Student: An isoleucine sits in the middle of this site, on a strand that offers a binder both side chains and backbone to hold. The target is an organic solvent tolerance-like N-terminal domain-containing protein, and the binder is a nanobody.

Target sequence: MLGSAATRYSNRYTVQNIDYTDNEKEEYIANMKAQHGIYKDNIVTLSGNVAYVRDDGLTFKTQKAVYKKKTSSVVSDVGYVAYLNDSIIKGSYIRYNNKKNRIFSKNVRAKIELQER

Starting nanobody: DVQLVESGGGLVNPGGSLRLSCAASGRTFSERDMGWFRQAPGKEREFVVAISRGGTIYDAVSLEGRFTISRDNAKNTVYLQINSLRPEDTAVYYCASTRLRLGIFAYVSSLYDYWGQGTLVTVSS

Co-folded model of the target and the binder:
């Protein structure tokens, strides 16, 4: 289920405390959380501690993500951090084009954790 | 393990186009994420573009879409099409490979464990 509260207005929907789990893929289970969501004019805006977490070790966090249905694209222009296990990467901008399966990011910096076992 | 051999470099006029190839040895190619990096004289190696084993492409903004990566699993080959060449594109271009599923970490050169010897692209000024 997508959230703890939802409100319909004449020209938009809002949702609070989004918590959505996608378990249809064989490769991983994914969870999306956000404090606020707005759907208006084929645009979904998620804001407030947006977190996308996969059980294969990937975590992606940002304060705002905008999905545009017309272009099938997701953008965060307020910065993001992502984790792959203990390694960390940060950027100031990320765009994912779903139709072309392309990712683009700016000012990318990483700290790679090398672990001995 | 894996050997990578780049080819297709050379001297080219500004505004021209060039296609680089990276041939990989072995039968694990379809399970590898692949990237192109470049190093101009006096500069650090920089990310150009990468393609995951699943076909996701990671782009660098500074290249303004002039660089297109593709892969052919049947030929164990990754290609880099370079269009609208500029003198600042002059560099040695390196192909790189990893068994890791990098995702957004595709930008990070230290995570690629196999590298080619490079092919020189020179754009006349």
């Amino acid at each position: 289920m997508l959230g703890s509260a939802a409100t319909r207005y004449s020209n938009r929907y809002t949702v609070q405390n989004i918590d959505y789990t996608d378990n249809e893929k064989e490769e991983y289970i994914a969870n999306m959380k956000a404090q606020h969501g707005i759907y208006k004019d084929n645009i979904v805006t998620l804001s407030g501690n947006v977190a996308y977490v996969r059980d294969d070790g990937l975590t992606f966090k940002t304060q705002k993500a905008v999905y545009k249905k017309k272009t099938s694209s997701v953008v965060s222009d307020v910065g993001y951090v992502a984790y792959l296990n203990d390694s960390i990467i940060k950027g100031s901008y990320i765009r994912y084009n779903n139709k072309k399966n392309r990712i683009f990011s700016k000012n990318v910096r990483a700290k790679i954790e090398l672990q001995e076992r | 393990d894996v050997q990578l051999v780049e080819s297709g470099g050379g001297l080219v006029n500004p505004g021209g186009s060039l296609r680089l190839s990276c041939a990989a040895s072995g039968r694990t190619f379809s399970e590898r994420d692949m990237g192109w990096f470049r190093q101009a004289p006096g500069k650090e190696r920089e990310f150009v573009v990468a393609i995951s084993r699943g076909g996701t492409i990671y782009d660098a903004v500074s290249l303004e879409g002039r660089f297109t990566i593709s892969r052919d699993n049947a030929k164990n080959t990754v290609y880099l099409q370079i269009n609208s060449l500029r003198p600042e594109d002059t560099a040695v271009y390196y192909c790189a490979s990893t068994r890791l599923r990098l995702g957004i970490f595709a930008y990070v050169s230290s995570l690629y464990d196999y590298w080619g010897q490079g092919t020189l692209v020179t754009v006349s000024s």

How do they meet?

Tutor: None of these binders has been made or assayed, so structures and outcomes alike are computed. Numbering runs sequentially along each chain, without an antibody scheme. Your isoleucine is target Ile103, whose strand pairs with the nanobody's CDR2 through backbone hydrogen bonds. CDR3 covers a neighbouring hydrophobic patch that includes target Ile89, Ile94 and Ile112.

Student: With the start as the running best, what comes of tyrosine in place of Val108 in CDR3?

Tutor: That variant is a poorer predicted binder. The valine rests against target Ile112, and with tyrosine the nanobody has no reliable placement. The ring may be too bulky there.

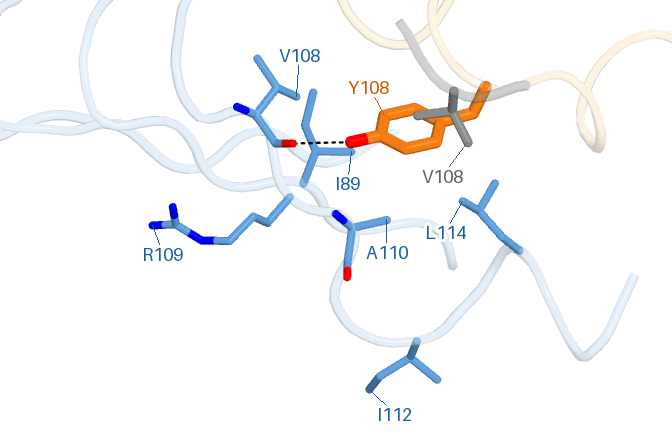
Tyrosine (orange) in place of binder Val108 (gray), with target residues in blue, including Ile89, Ala110 and Ile112. Here and below, any dashes link polar atoms that lie close in one sampled model; only those that persist from model to model count as bonds in the text.

Student: And glycine in place of Ala106, in the same loop?

Tutor: It gives a poorer predicted binder. The alanine has no consistent contact with the target and the variant's position is uncertain, so contacts don't explain this. Glycine might loosen the loop.

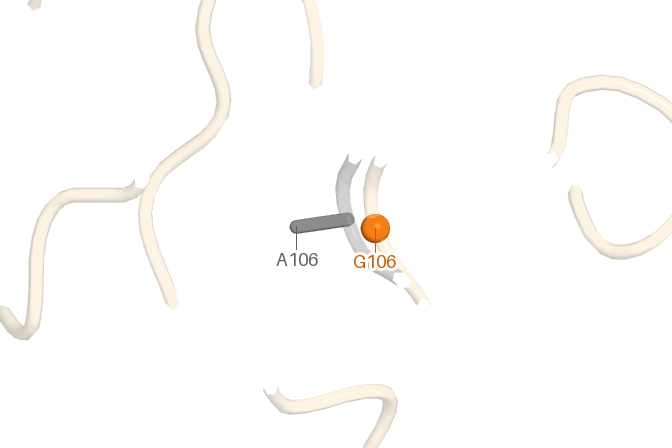
Glycine in place of binder Ala106, with no target residue near enough to draw.

Student: What about glutamine in place of Asp59 in CDR2?

Tutor: The result is a poorer predicted binder. Aspartate forms a salt bridge with target Arg102, bonds backbone to backbone with Ile103 and touches Phe104. Glutamine is longer and uncharged, but without a dependable model of the complex, it is unclear which difference matters.

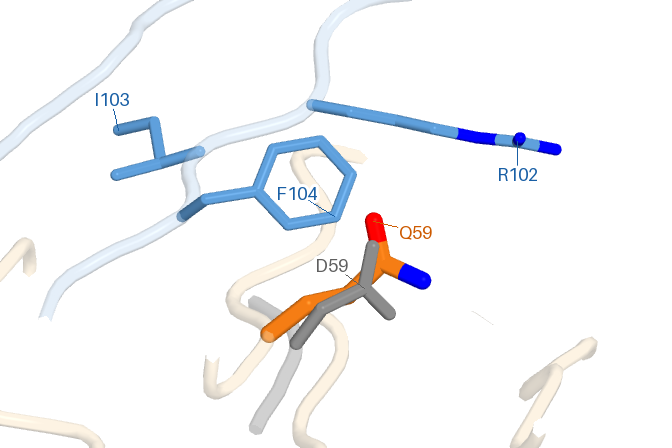
Glutamine in place of binder Asp59, beside target Arg102, Ile103 and Phe104.

Student: Suppose the binder has tyrosine in place of Asp59 and isoleucine in place of Tyr107?

Tutor: Then it is a poorer predicted binder. Besides the salt bridge, it gives up a CDR3 tyrosine that hydrogen-bonds to the backbone of target Ser105 and lies against target Val108. No clear arrangement emerges, and neither swap can be blamed alone.

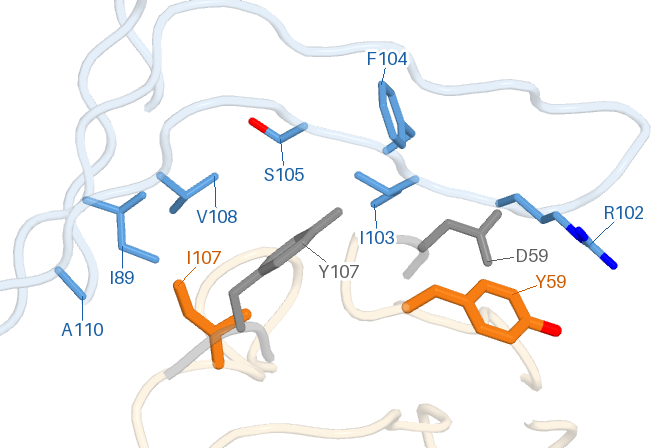
Tyrosine in place of binder Asp59 and isoleucine in place of Tyr107, near target Arg102, Phe104, Ser105 and Val108.

Student: How does the nanobody fare with leucine in place of Tyr58 and tyrosine in place of Phe105?

Tutor: It is a far poorer predicted binder. Tyr58 in CDR2 leans on target Ile103, while Phe105 in CDR3 nestles among target Tyr83, Leu84, Ser87, Ile88, Ile89 and Ile112. Both halves of the interface change together, and the new contacts are unresolved.

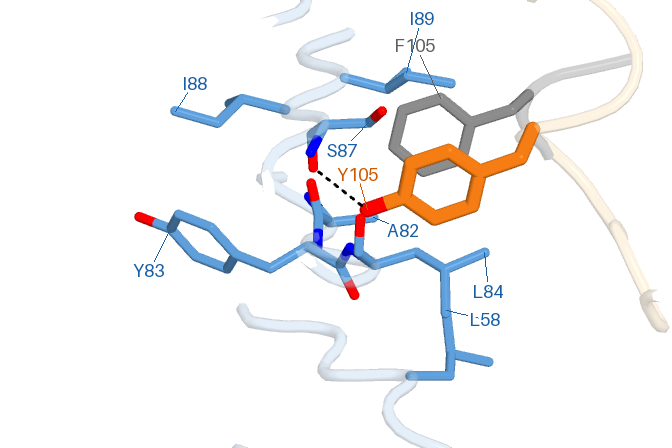
Tyrosine in place of binder Phe105, among target Tyr83, Leu84, Ile88 and Ile89.

Student: What does alanine in place of Ile104 do in CDR3?

Tutor: It makes a far poorer predicted binder. Isoleucine reaches target Tyr80, Ile89 and Ile94, whereas the alanine variant finds no convincing fit. A methyl group probably cannot fill that hydrophobic space.

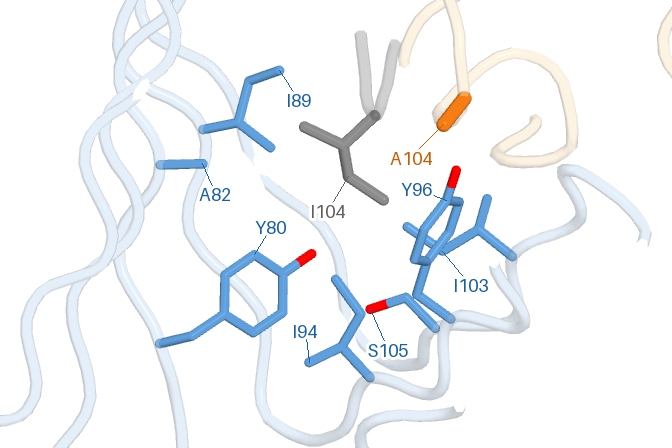
Alanine in place of binder Ile104, facing target Tyr80, Ile89 and Ile94.

Student: And the binder's tyrosine in place of Phe105, by itself?

Tutor: That is a poorer predicted binder. Its placement is uncertain, but burying a hydroxyl in phenylalanine's largely nonpolar surroundings could be costly. The drop is smaller than with Leu58 included, suggesting that the leucine adds harm in that pair.

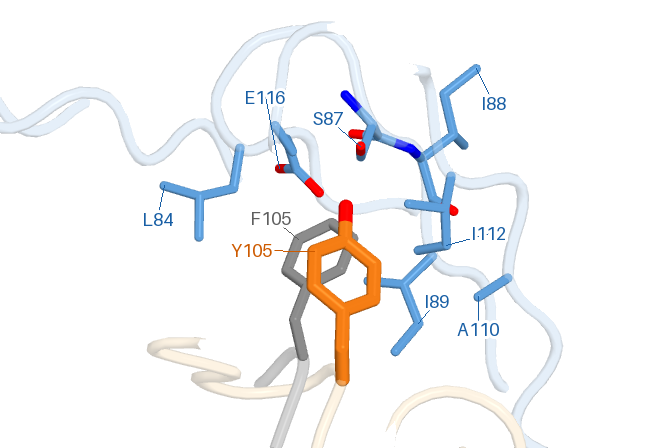
Tyrosine in place of binder Phe105, near target Leu84, Ser87, Ile89 and Ile112.

Student: What of tyrosine in place of Thr56 in CDR2, with valine in place of Arg101 in CDR3?

Tutor: Together they give a far poorer predicted binder. Threonine hydrogen-bonds to target Asn101 and touches Ile103, while arginine only grazes target Leu84. That makes losing threonine the likelier cause, though the swaps aren't separated and the variant has no trustworthy structure.

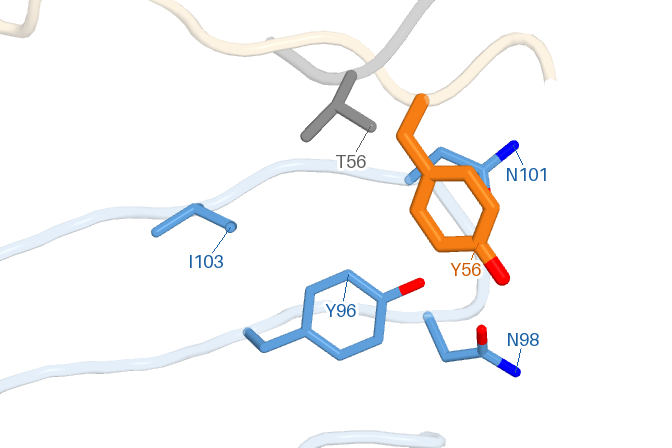
Tyrosine in place of binder Thr56, near target Tyr96, Asn101 and Ile103.

Student: How about valine in place of Tyr58 in CDR2?

Tutor: This variant is a far better predicted binder and becomes the running best. Valine sits on target Ile103, as tyrosine does. Elsewhere, binder Phe105 gains target Leu58 and loses Ile112, while binder Val61 and Ile104 part from target Lys106 and Tyr80, respectively. Those shifts hardly explain the gain. Valine branches right next to the backbone, unlike tyrosine or leucine, and may better support the paired strand.

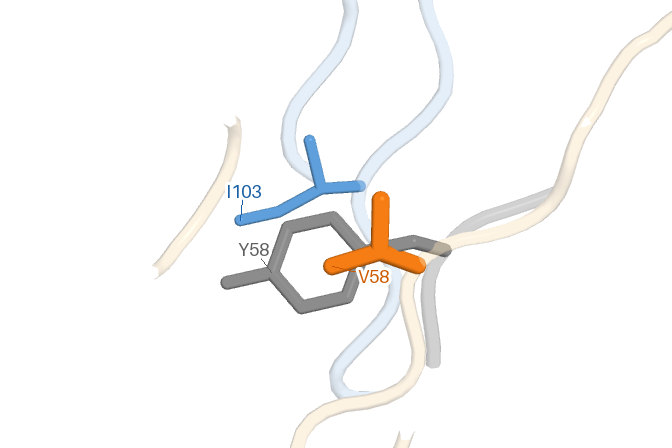
Valine in place of binder Tyr58, beside target Ile103.

Student: Keeping Val58, what happens with arginine in place of Gly55 in CDR2 and phenylalanine in place of Leu102 in CDR3?

Tutor: You get a far poorer predicted binder. Glycine's backbone hydrogen bond to target Asn101 gives way to a glancing contact, and phenylalanine loses leucine's light touch on target Leu84. Perhaps arginine cannot adopt glycine's backbone shape, but either swap could be responsible.

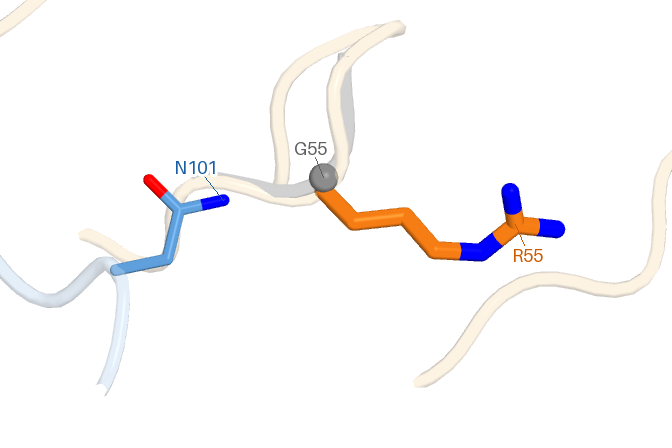
Arginine in place of binder Gly55, beside target Asn101.

Student: And in CDR2, glutamine in place of Thr56 with tyrosine in place of Val58?

Tutor: That pair makes a far poorer predicted binder. Glutamine keeps a hydrogen bond to target Asn101 and adds one to its backbone, and tyrosine still meets Ile103, though binder Phe105 loses target Leu58. Undoing the valine swap could account for the drop, so glutamine's own effect is unknown.

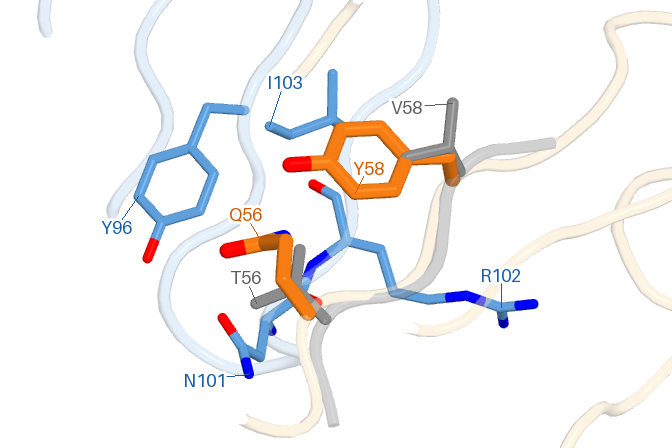
Glutamine in place of binder Thr56 and tyrosine in place of Val58, along target Asn101, Arg102 and Ile103.

Student: What if the only swap is aspartate in place of Thr56 in that loop?

Tutor: It is a far poorer predicted binder. Aspartate still touches target Asn101, but lacks threonine's hydrogen bond to it and contact with Ile103. Binder Gly55 also loses its bond to Asn101, and binder Val108 leaves target Ile112. A charged group seems a poor substitute for a neutral, branched one beside Ile103.

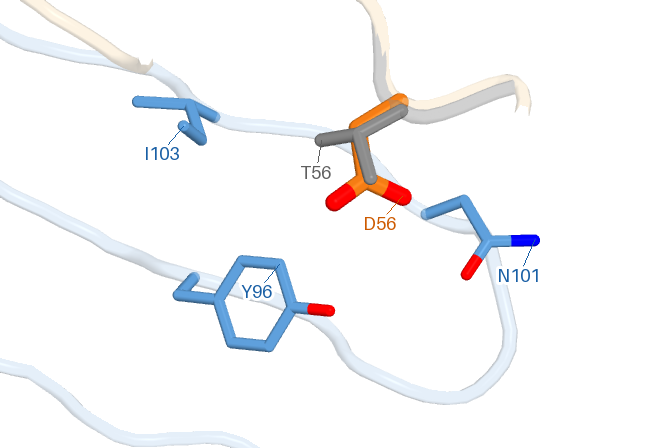
Aspartate in place of binder Thr56, near target Tyr96, Asn101 and Ile103.

Student: What about isoleucine in place of Gly54 in CDR2 and serine in place of Arg101 in CDR3?

Tutor: Predicted binding is about the same, and neither swap is kept. Binder position 54 skims target Asn101 either way. Serine drops arginine's faint contacts with target Arg54, Asp56 and Leu84, which probably contribute little.

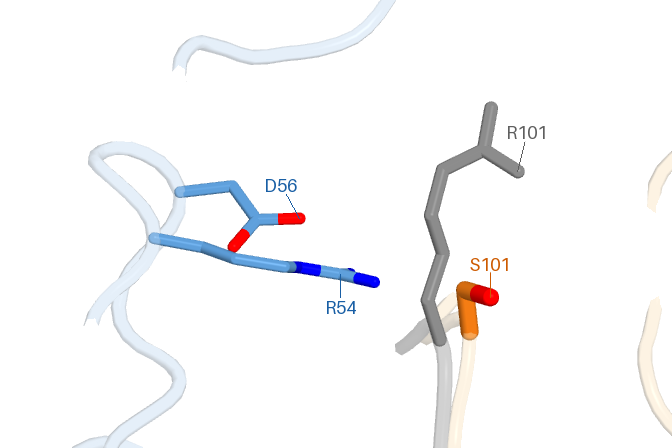
Serine in place of binder Arg101, with target Arg54 and Asp56.

Student: And glycine in place of Asp59 in CDR2, with glutamine in place of Gly103 in CDR3?

Tutor: This is a better predicted binder, so both swaps join Val58 in the running best. The salt bridge to target Arg102 goes, but Gly59 pairs with the backbone of target Ile103 and Ser105. Gln103 settles against target Ile103, which the old glycine scarcely reaches. Framework Val61 gains a backbone bond to target Ser105 and contact with Tyr93, while binder Gly55 and Thr56 lose their bonds to Asn101.

Extended strand pairing may repay the lost salt bridge in a way that glutamine or tyrosine at position 59 does not. Still, the credit belongs to the two swaps together.

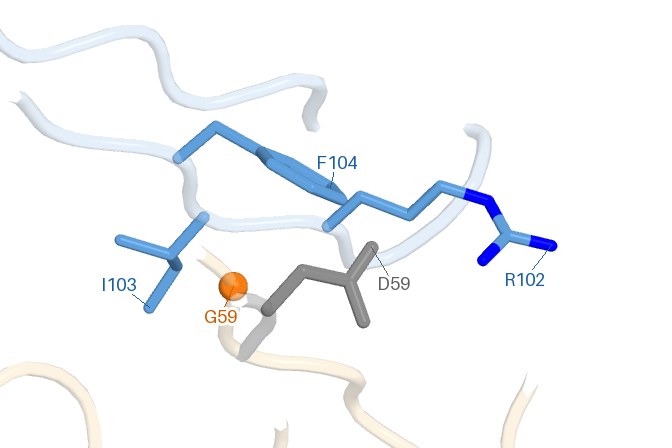
Glycine in place of binder Asp59, beside target Arg102, Ile103 and Phe104.

Student: From there, what does glycine in place of Tyr107 do in CDR3?

Tutor: It yields a poorer predicted binder. Tyrosine's hydrogen bond to target Ser105 and contact with target Val108 vanish. Binder Gln103 trades target Ile103 for a hydrogen bond to Arg54, and binder Ile104 picks up target Leu58 and Ala82, apparently without making up the loss.

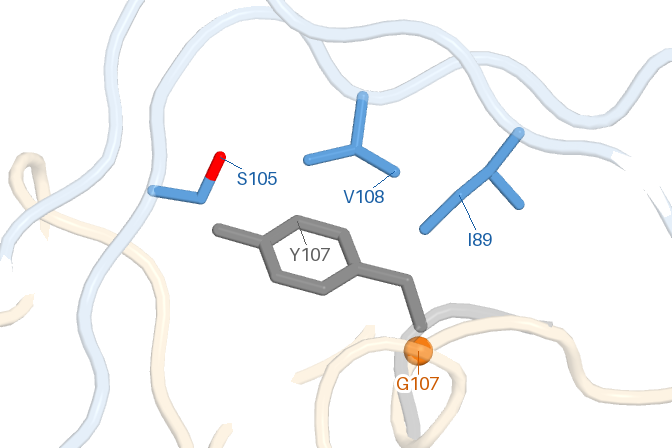
Glycine in place of binder Tyr107, near target Ile89, Ser105 and Val108.

Student: How does leucine in place of Ile57 fare in CDR2?

Tutor: It is a comparable predicted binder, so isoleucine stays. Both bond to the backbone of target Asn101 and Ile103 and touch Arg102. Leucine adds target Phe104, while binder Val108 loses target Ile112. The position seems to work mainly through its backbone.

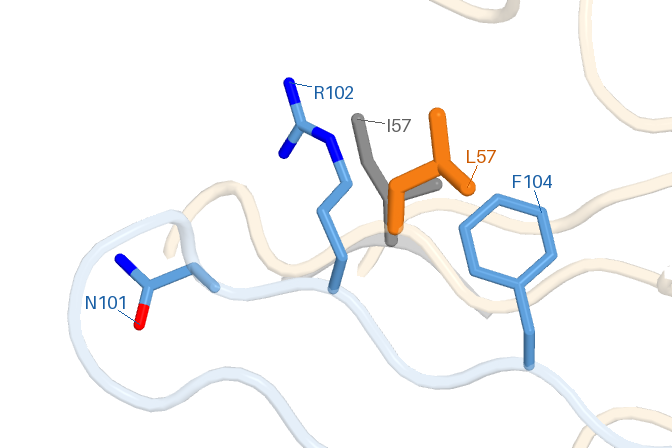
Leucine in place of binder Ile57, beside target Asn101, Arg102 and Phe104.

Student: And leucine in place of Tyr107 in CDR3?

Tutor: That makes a poorer predicted binder. Leucine still reaches target Val108 but no longer holds Ser105, and binder Gln103 slips off target Ile103. Taken with the glycine variant, this suggests that tyrosine's reach and hydroxyl supply something a plain hydrophobic side chain lacks.

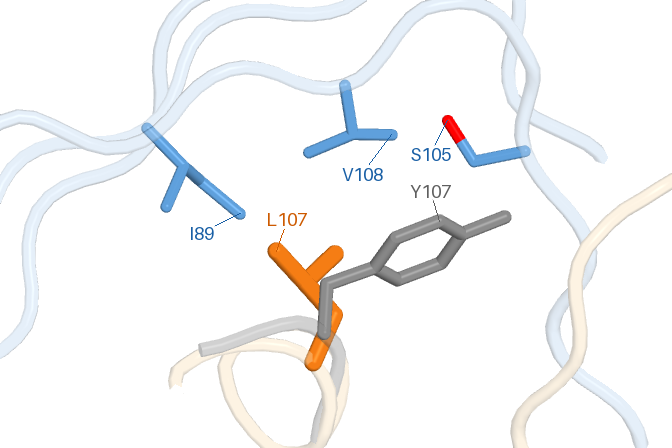
Leucine in place of binder Tyr107, near target Ile89, Ser105 and Val108.

Student: What about glutamate in place of Ser110, also in CDR3?

Tutor: Predicted binding is essentially unchanged, and the swap is not kept. Either residue merely brushes target Ile112, as suits a position on the rim.

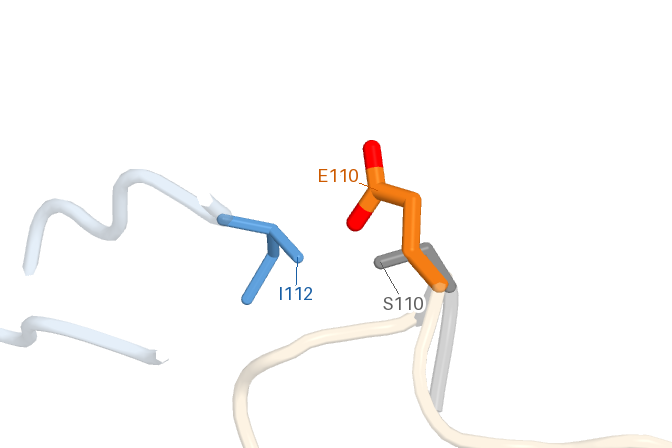
Glutamate in place of binder Ser110, near target Ile112.

Student: Which design is best overall?

Tutor: The one with valine in place of Tyr58, glycine in place of Asp59 and glutamine in place of Gly103. It is a far better predicted binder than the start, though its modelled interface carries only moderate confidence.

Its sequence: DVQLVESGGGLVNPGGSLRLSCAASGRTFSERDMGWFRQAPGKEREFVVAISRGGTIVGAVSLEGRFTISRDNAKNTVYLQINSLRPEDTAVYYCASTRLRLQIFAYVSSLYDYWGQGTLVTVSS

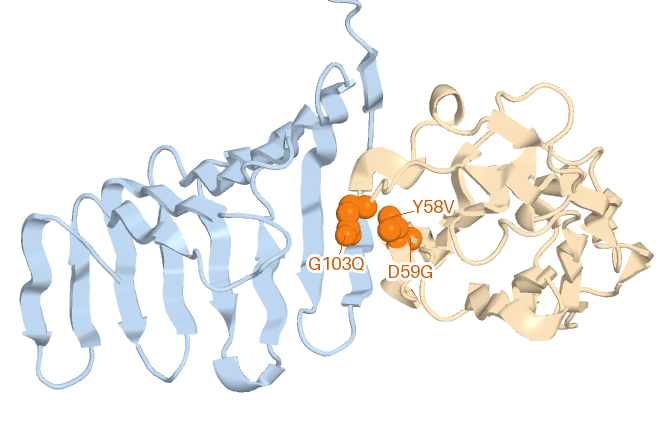
The whole final complex, with the target pale blue, the binder pale orange and the side chains that differ from the start as orange spheres.

Student: So what does this target want from a binder?

Tutor: The predictions favor backbone pairing along target Asn101 to Ser105, through binder positions 57, 59 and 61. Beside target Ile103 they favor compact, branched Thr56 and Val58, while position 57 accepts isoleucine or leucine. Gly59 and Gln103 are favored as a pair.

In CDR3 they favor hydrophobic Ile104 and Phe105 around target Ile89, a small hydrophobic Val108 against target Ile112, and Tyr107 bonded to the backbone of target Ser105. Binder positions 54, 101 and 110 look more tolerant, on limited evidence.

They disfavor aspartate at binder position 56, glutamine at 59, shrinking 104 or 107, and tyrosine at 58, 105 or 108.